# Nanobody variants against the *Acinetobacter* phage gp6-like head-tail connector protein

Target sequence: MSQFLTLEQVKLNLKVDHDEEDDLILSLIRAAFDAFEQETNRKLYEVGAVIPEDVLNGMIVTDSIIQGAHMLIGHWYKNRESVGTGTELPMATAWLWKKHRWVNT

Starting nanobody, numbered sequentially rather than by an antibody scheme: QLQLVESGGGLVQAGGSLRLSCTASGSFDYMGWFRQGPGKEREFVASIFWSRGETYYVDSVKGRFTISRDNAKNTLYLQMNSLKSEDTAVYYCAADVWVRGYWSPHWGKGTRVTVSS

This is the structural model for those sequences.
């Protein structure tokens, strides 16, 4: 379910041409999309997925979500000590993601 | 403190092109462009992760705008092609600095772009 970005896509973006850090990068990918769901109160689904009718805050992944994720992963990859919950988003990631916020009603 | 100076704004006809520049007086991690149109909130346009050169765009400008950098001049560029009236805005240069535990954003004064039909 659950692959919104592949390891190979992220390695291409980071310009990493070895496999020594694959487990780290995979964990950063998971953390980035967890951060999106936490910051926006959304449940993400892959392109082509059917969102269950009882999931009111569901949405299909978009390019702006992917771009924001790449920026956050890039930051964490460079600053390994900063990896954690996604409350400190780069400015551009925060601005790309804020339009997707789900306001509970 | 980090200073950002934009230039290159002006009046251009729809379908035309314009290139914005922004020179920084210090160090940063991301640099990018935001814009604010008449009666609208400021929105993200494009950014670059300075050390590695990865670029990011809002969907509405992909294929039309290109962000780039010149490391030697510490200068950011935005090449805007196929301009539309909805691109009319004040364009702000921005830099984001990672300061041990938080992001510290910095803004330029802005440069006005007007796209006439």
């Amino acid at each position: 379910m659950s692959q919104f970005l592949t390891l190979e896509q992220v390695k291409l973006n980071l310009k990493v041409d070895h496999d020594e850090e694959d487990d780290l990068i995979l964990s950063l990918i998971r953390a980035a999309f967890d951060a999106f769901e936490q910051e926006t109160n959304r449940k993400l689904y892959e392109v082509g997925a059917v969102i269950p009718e009882d999931v009111l805050n569901g949405m299909i992944v978009t390019d702006s979500i992917i771009q924001g994720a790449h920026m956050l992963i890039g930051h964490w990859y460079k600053n390994r000590e900063s990896v954690g919950t996604g409350t400190e988003l780069p400015m551009a990631t925060a601005w790309l993601w804020k339009k997707h916020r789900w306001v509970n009603t | 403190q980090l200073q950002l100076v934009e230039s290159g704004g002006g009046l251009v006809q729809a379908g035309g092109s314009l290139r914005l520049s922004c020179t920084a007086s210090g160090s940063f991690d991301y640099m990018g462009w935001f814009r604010q149109g008449p009666g609208k909130e400021r929105e993200f346009v494009a950014s670059i992760f300075w050390s590695r050169g990865e670029t990011y765009y809002v969907d509405s400008v992909k294929g039309r705008f290109t962000i780039s950098r010149d490391n030697a001049k510490n200068t950011l560029y935005l090449q805007m092609n196929s301009l539309k009236s909805e691109d009319t805005a004040v364009y702000y240069c921005a830099a984001d600095v990672w300061v041990r535990g938080y992001w510290s954003p910095h803004w330029g004064k802005g440069t006005r772009v007007t796209v006439s039909s």

All structures and binding effects described here come from computation, not from experiment.

## Round 1: p.Trp103Phe

The starting nanobody serves as the first reference. Its Trp103, here replaced by phenylalanine, lies against target His75, Glu88, Leu89 and Pro90. The mutation is computed to be neutral, and the reference stays. Phe103 loses only Glu88, while binder Tyr30 trades its contacts with target Met71 and Pro90 for a hydrogen bond to His75. A smaller aromatic ring apparently suffices in this background.

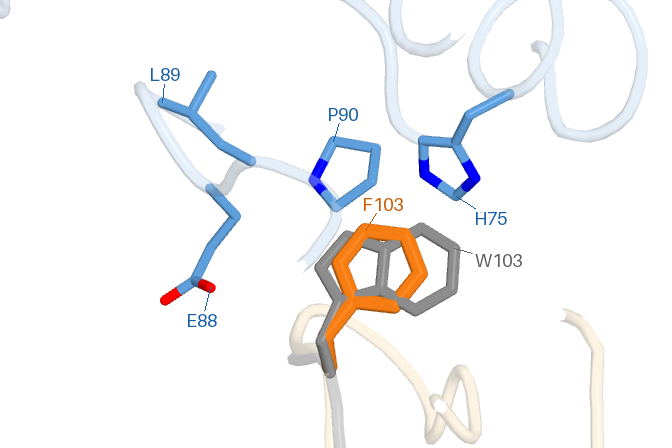
Binder p.Trp103Phe, with the old side chain in gray, the new one in orange, and target His75, Glu88, Leu89 and Pro90 in blue. Dashes in these pictures mark polar contacts in a single prediction; only those that persist from model to model count as bonds in the text.

## Round 2: p.Arg52Gly

Glycine replaces binder Arg52, which only grazes target Leu14, Lys15 and Tyr77. Predicted binding is essentially unchanged, and the mutation is not kept. Gly52 hydrogen-bonds to Lys15 through its backbone. The long arginine side chain probably contributes little at this stage.

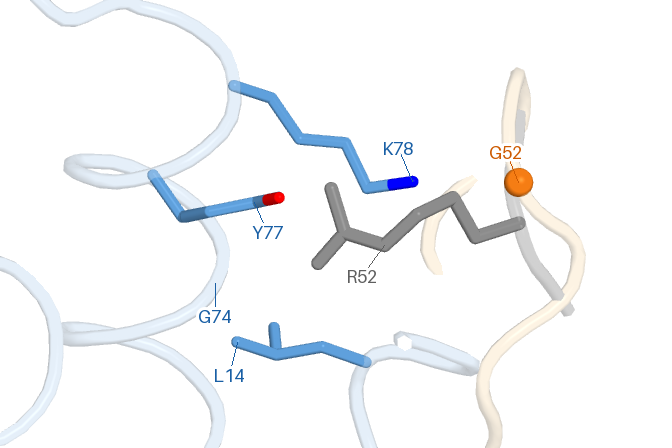
Binder p.Arg52Gly beside target Leu14, Gly74, Tyr77 and Lys78.

## Round 3: p.Trp98Pro

Binder Trp98, which rests on target His75 and Ser82, becomes proline. The calculation disfavors the change, so tryptophan stays. The variant cannot be placed reliably on the target. Proline removes a broad aromatic surface and restricts the loop backbone, and either effect could be responsible.

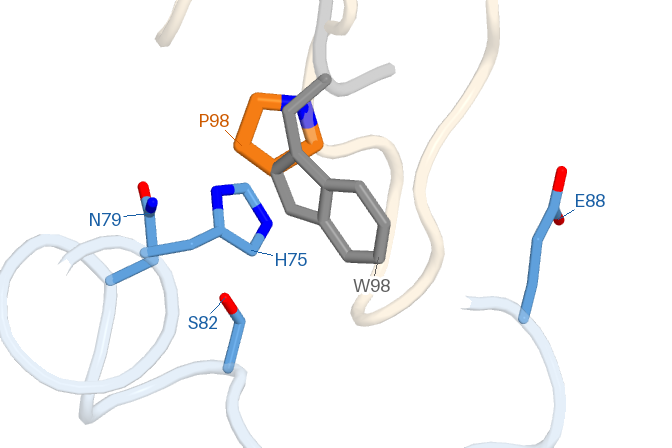
Binder p.Trp98Pro with target His75, Asn79, Ser82 and Glu88.

## Round 4: p.Arg52Lys

Binder Arg52, at the fringe of target Leu14, Lys15 and Tyr77, is exchanged for lysine, preserving the positive charge. The variant is computed to be on a par with the reference, which stands. The Lys52 backbone hydrogen-bonds to Lys15. Binder Tyr56 gains a hydrogen bond to target Asn13, and binder Tyr30 leaves target Pro90. As with glycine, side-chain identity seems to matter little here.

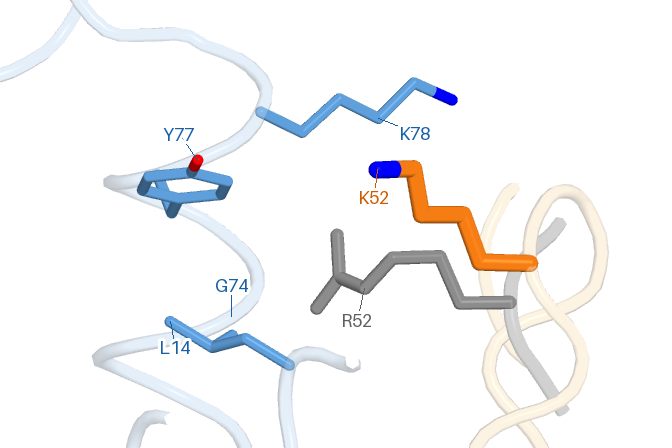
Binder p.Arg52Lys near target Leu14, Gly74, Tyr77 and Lys78.

## Round 5: p.Tyr30Asn

Asparagine replaces binder Tyr30, which hydrogen-bonds to the backbone of target Met71 and lies against Met71 and Pro90. This is predicted to impair binding and is set aside. No dependable bound structure emerges. Asparagine can form hydrogen bonds, but is probably too short and polar to stand in for the ring on this surface.

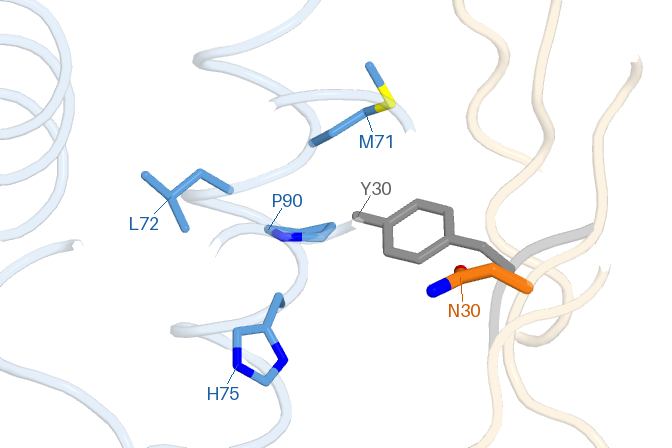
Binder p.Tyr30Asn laid onto the reference pose, with target Met71, Leu72, His75 and Pro90.

## Round 6: p.Asp96Gly

Binder Asp96 touches target Met91 and hydrogen-bonds to its backbone. Mutation to glycine gives a predicted loss, and aspartate is retained. The variant's binding geometry is uncertain. A likely cause is removal of the carboxylate, a good acceptor for a backbone amide, although added flexibility may also contribute.

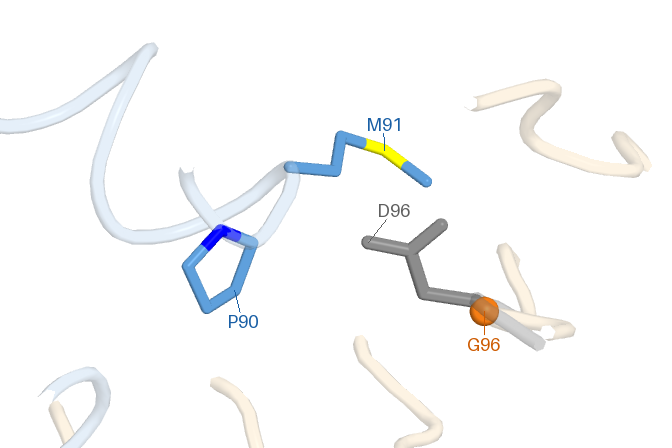
Binder p.Asp96Gly superimposed on the reference pose, beside target Pro90 and Met91.

## Round 7: p.Pro105Lys

Lysine takes the place of binder Pro105, which sits against target Met91. The calculation shows no clear preference, so the reference is unchanged. Lys105 keeps the Met91 contact and forms a salt bridge with target Glu88, while binder Trp103 gains a hydrogen bond to the backbone of target Leu89. The costs of desolvating the charges and losing proline's rigidity may offset these additions.

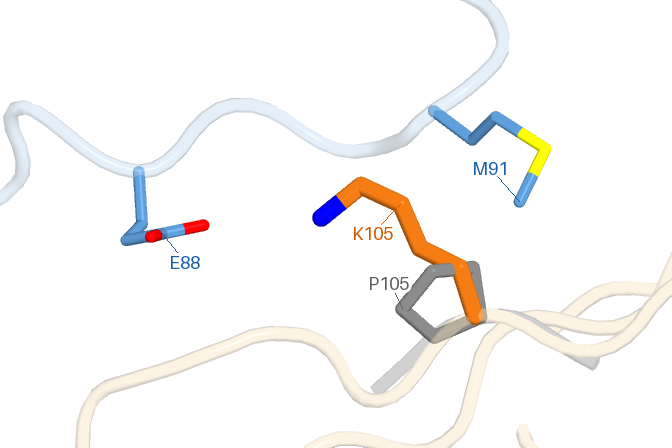
Binder p.Pro105Lys with target Glu88 and Met91.

## Round 8: p.Phe49Asp

Binder Phe49, whose ring leans on target Lys78, becomes aspartate. The mutation is computed to be favorable, and this variant becomes the reference. Asp49 forms a salt bridge with Lys78, which also pairs with binder Asp29. Binder Arg52, Glu54 and Tyr56 gain hydrogen bonds to target Asn13, in the case of Arg52 to its backbone, while binder Tyr30 loses its packing against target Met71 and Pro90. A carboxylate plausibly complements the lysine better than a phenyl ring does, though the adjustments around Asn13 may also help.

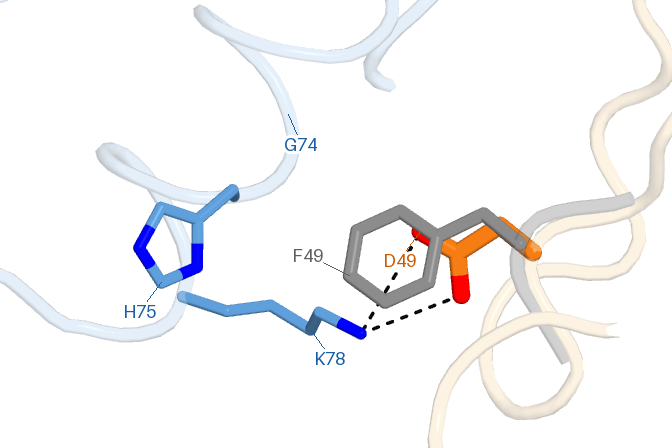
Binder p.Phe49Asp next to target Gly74, His75 and Lys78.

## Round 9: p.Asp96Trp

Tryptophan replaces binder Asp96, which contacts target Met91 and bonds to its backbone. The result is a large predicted loss, and the mutation is dropped. The calculation settles on no reliable complex. The indole cannot accept a hydrogen bond as the carboxylate does, and its bulk probably crowds the site.

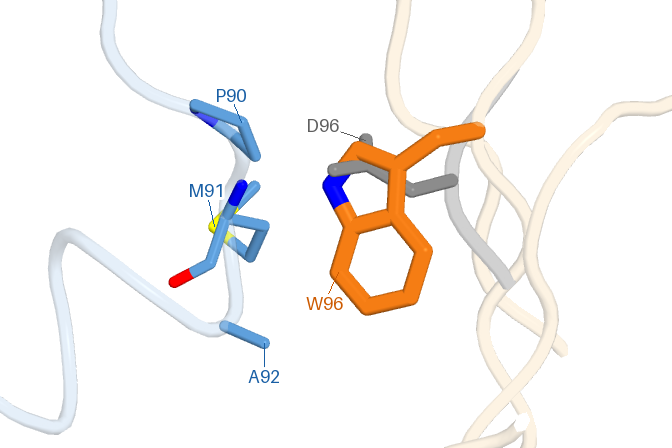
Binder p.Asp96Trp with target Pro90, Met91 and Ala92.

## Round 10: p.Phe28Ala

Binder Phe28, which has no persistent contact with the target, is shortened to alanine. The variant is a better predicted binder and becomes the reference, carrying Asp49 with it. Ala28 likewise makes no lasting contact. Binder Tyr30 regains its packing against target Met71, binder Glu54 loses its hydrogen bond to target Asn13, and binder Ala94 parts from target Met91. These contacts do not explain the gain; an indirect effect on the loop bearing Asp29 and Tyr30 is one possibility.

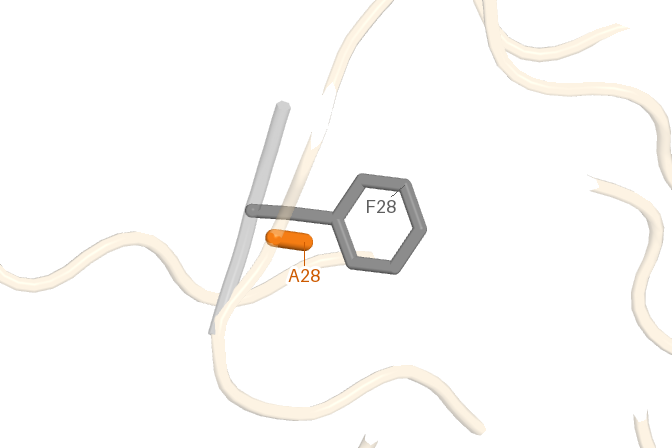
Binder p.Phe28Ala, with no target residue near enough to be drawn.

## Round 11: p.Trp103Phe

In the current reference, binder Trp103 lies against target His75, Glu88, Leu89 and Pro90 and hydrogen-bonds to the Glu88 backbone. Its replacement by phenylalanine is computed to be unfavorable and is not adopted. Phe103 keeps His75, Leu89 and Pro90 and bonds to Glu88 through its own backbone. Packing is lost between binder Tyr30 and target Met71 and between binder Tyr56 and target Asn13, while binder Ala94 returns to target Met91. Because the same mutation is neutral in round 1, the value of the larger ring seems to depend on the surrounding sequence.

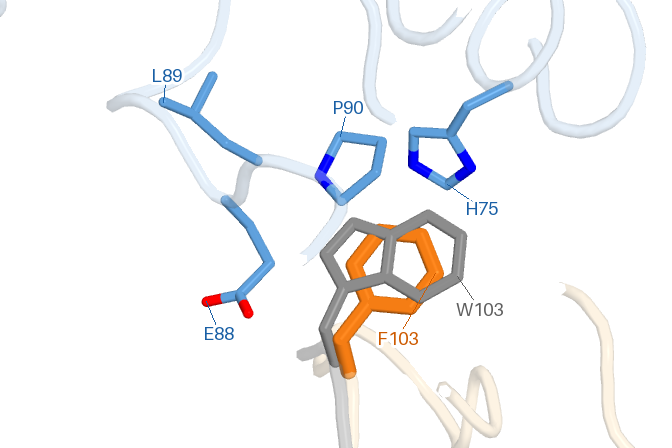
Binder p.Trp103Phe among target His75, Glu88, Leu89 and Pro90.

## Round 12: p.Tyr56Ser

Serine replaces binder Tyr56, which hydrogen-bonds to target Asn13 and nestles among Asn13, Gln67, His70 and Met71. The calculation strongly disfavors this, and the reference holds. The variant has no well-defined position on the target. Serine retains a hydroxyl, but presumably can neither reach Asn13 nor fill the space left by the ring.

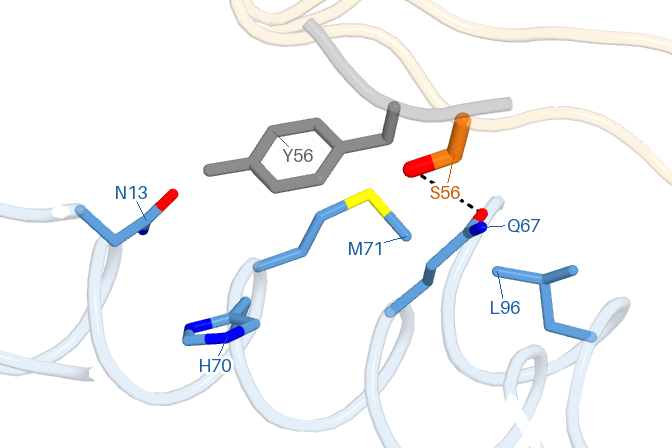
Binder p.Tyr56Ser with target Asn13, Gln67, His70, Met71 and Leu96.

## Round 13: p.Trp103Ser

Binder Trp103, spanning target His75 and Glu88 to Pro90 and bonded to the Glu88 backbone, becomes serine. The variant is a much poorer predicted binder and is discarded. Ser103 touches only Glu88, to which its backbone hydrogen-bonds. Binder Tyr30 shifts from target Met71 to His75 and Lys78, and binder Tyr56 loses its packing against target Asn13. Given the milder results with phenylalanine, aromatic coverage of His75, Leu89 and Pro90 appears to be the main need.

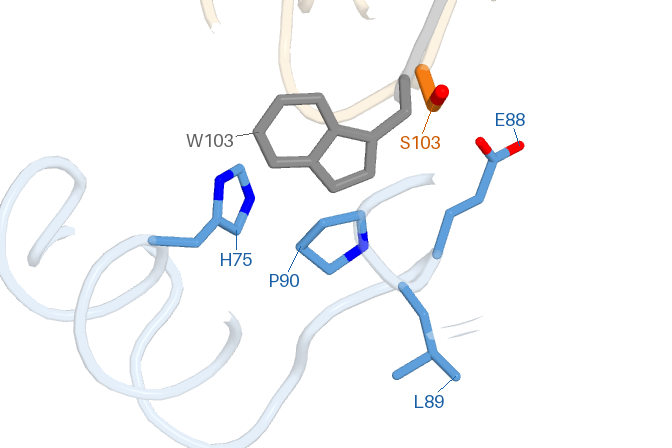
Binder p.Trp103Ser beside target His75, Glu88, Leu89 and Pro90.

## Round 14: p.Glu54Ser

Binder Glu54, which rests against target Asn13, is changed to serine. This is predicted to improve binding, and Ser54 joins Ala28 and Asp49 in the reference. Ser54 hydrogen-bonds to the Asn13 backbone. Binder Arg52 gives up its hydrogen bonds to target Asn13 and Lys15, instead bonding to the Leu14 backbone and lying along Leu14 and Lys15. A short polar side chain may fit closer to the target backbone and let its neighbor settle.

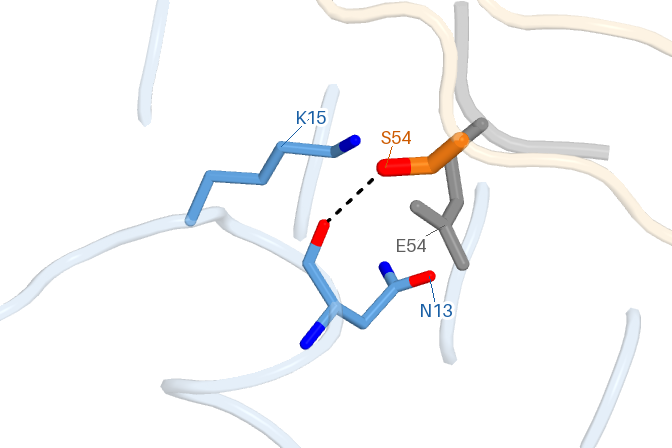
Binder p.Glu54Ser near target Asn13 and Lys15.

## Round 15: p.Tyr56Trp

Tryptophan replaces binder Tyr56, which contacts target Asn13, Gln67, His70 and Met71 and hydrogen-bonds to Asn13. A predicted loss follows, so tyrosine stays. Trp56 touches the same residues but lacks the hydrogen bond. Together with the larger loss for serine, this suggests that the ring supplies most of the benefit and a well-placed hydroxyl adds to it.

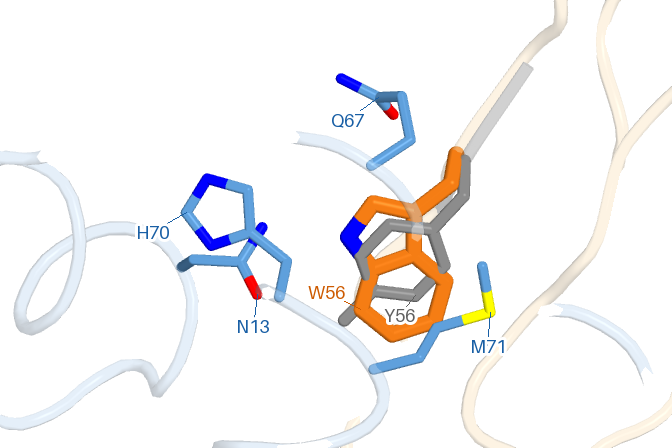
Binder p.Tyr56Trp with target Asn13, Gln67, His70 and Met71.

## Round 16: p.Asp96Ile

Binder Asp96, still touching target Met91 and bonded to its backbone, becomes isoleucine. The mutation is computed to be strongly unfavorable and is rejected. No trustworthy contacts can be assigned. Although Met91 is hydrophobic, a branched nonpolar side chain apparently cannot make up for the hydrogen bond.

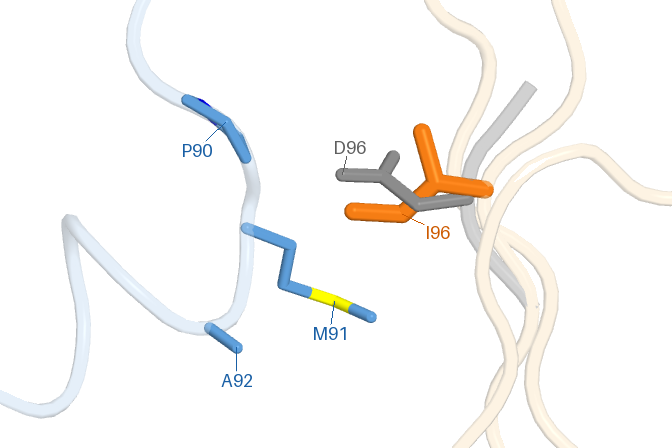
Binder p.Asp96Ile overlaid on the reference pose, with target Pro90, Met91 and Ala92.

## Round 17: p.Asp96Asn

Asparagine, similar in shape but uncharged, replaces binder Asp96 at its contact with target Met91. This is predicted to impair binding severely, and the reference is kept. The bound arrangement is again unresolved. Since size hardly changes, the site probably depends on the carboxylate itself, either as a stronger hydrogen-bond acceptor or as a support for the binder's own loop.

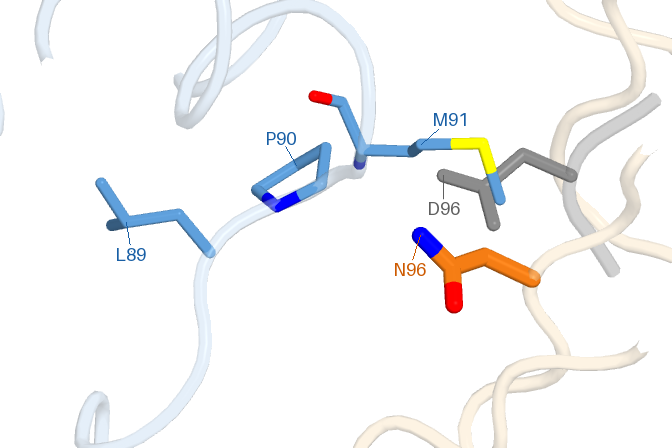
Binder p.Asp96Asn next to target Leu89, Pro90 and Met91.

## Round 18: p.Asp96Trp

Binder Asp96, the hydrogen-bond partner of the target Met91 backbone, is changed to tryptophan with Ala28 and Ser54 now present. The calculation strongly disfavors it, as in round 9, and aspartate remains. The variant again lacks a reliable placement, suggesting that gains elsewhere cannot compensate for the carboxylate.

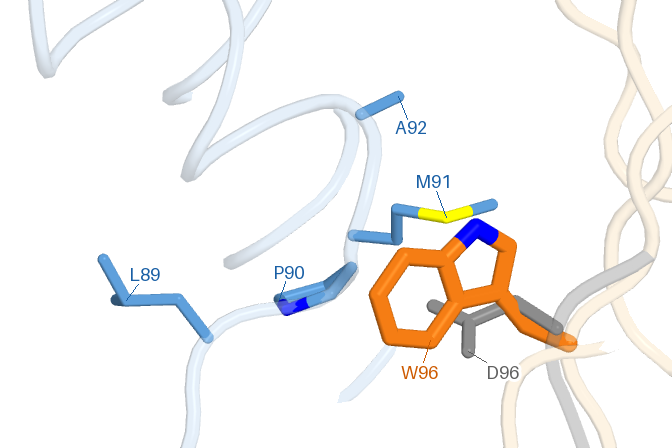
Binder p.Asp96Trp laid onto the reference pose, with target Leu89, Pro90, Met91 and Ala92.

## Final design

The highest-ranked variant combines p.Phe28Ala, p.Phe49Asp and p.Glu54Ser. It is a far better predicted binder than the starting nanobody, and its interface is modelled with confidence.

Final sequence: QLQLVESGGGLVQAGGSLRLSCTASGSADYMGWFRQGPGKEREFVASIDWSRGSTYYVDSVKGRFTISRDNAKNTLYLQMNSLKSEDTAVYYCAADVWVRGYWSPHWGKGTRVTVSS

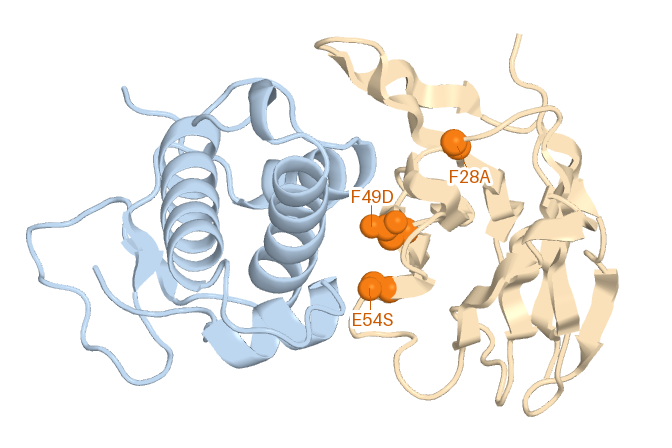
The whole final complex, with the target in pale blue, the binder in pale orange, and side chains that differ from the start as orange spheres.

## What the predictions favor

The predictions favor aspartate at binder position 96, bonded to the backbone of target Met91; glycine, isoleucine, tryptophan and even asparagine are all disfavored. They also favor aromatic side chains on the binder: Tyr56 against target Asn13, Gln67, His70 and Met71, Tyr30 at Met71, Trp98 at His75 and Ser82, and Trp103 across His75 and Glu88 to Pro90. Binder Phe34, Phe44 and Trp107 cover the hydrophobic target patch of Met91, Ala92, Trp95 and Leu96, although no mutation tests them.

Smaller residues are preferred at binder positions 54, 49 and 28. Serine at 54 reaches the target Asn13 backbone. Aspartate at 49 pairs with target Lys78 when introduced, though that salt bridge is not among the final design's contacts, and alanine at 28 seems to act indirectly. Binder positions 52 and 105 tolerate the substitutions tried in the starting background, where an extra salt bridge at 105 brings no predicted gain. The changes to avoid, according to the calculation, are replacing the carboxylate at 96, removing the rings at 30, 56, 98 or 103, and exchanging Tyr56 for tryptophan or, with Ala28 and Asp49 present, Trp103 for phenylalanine.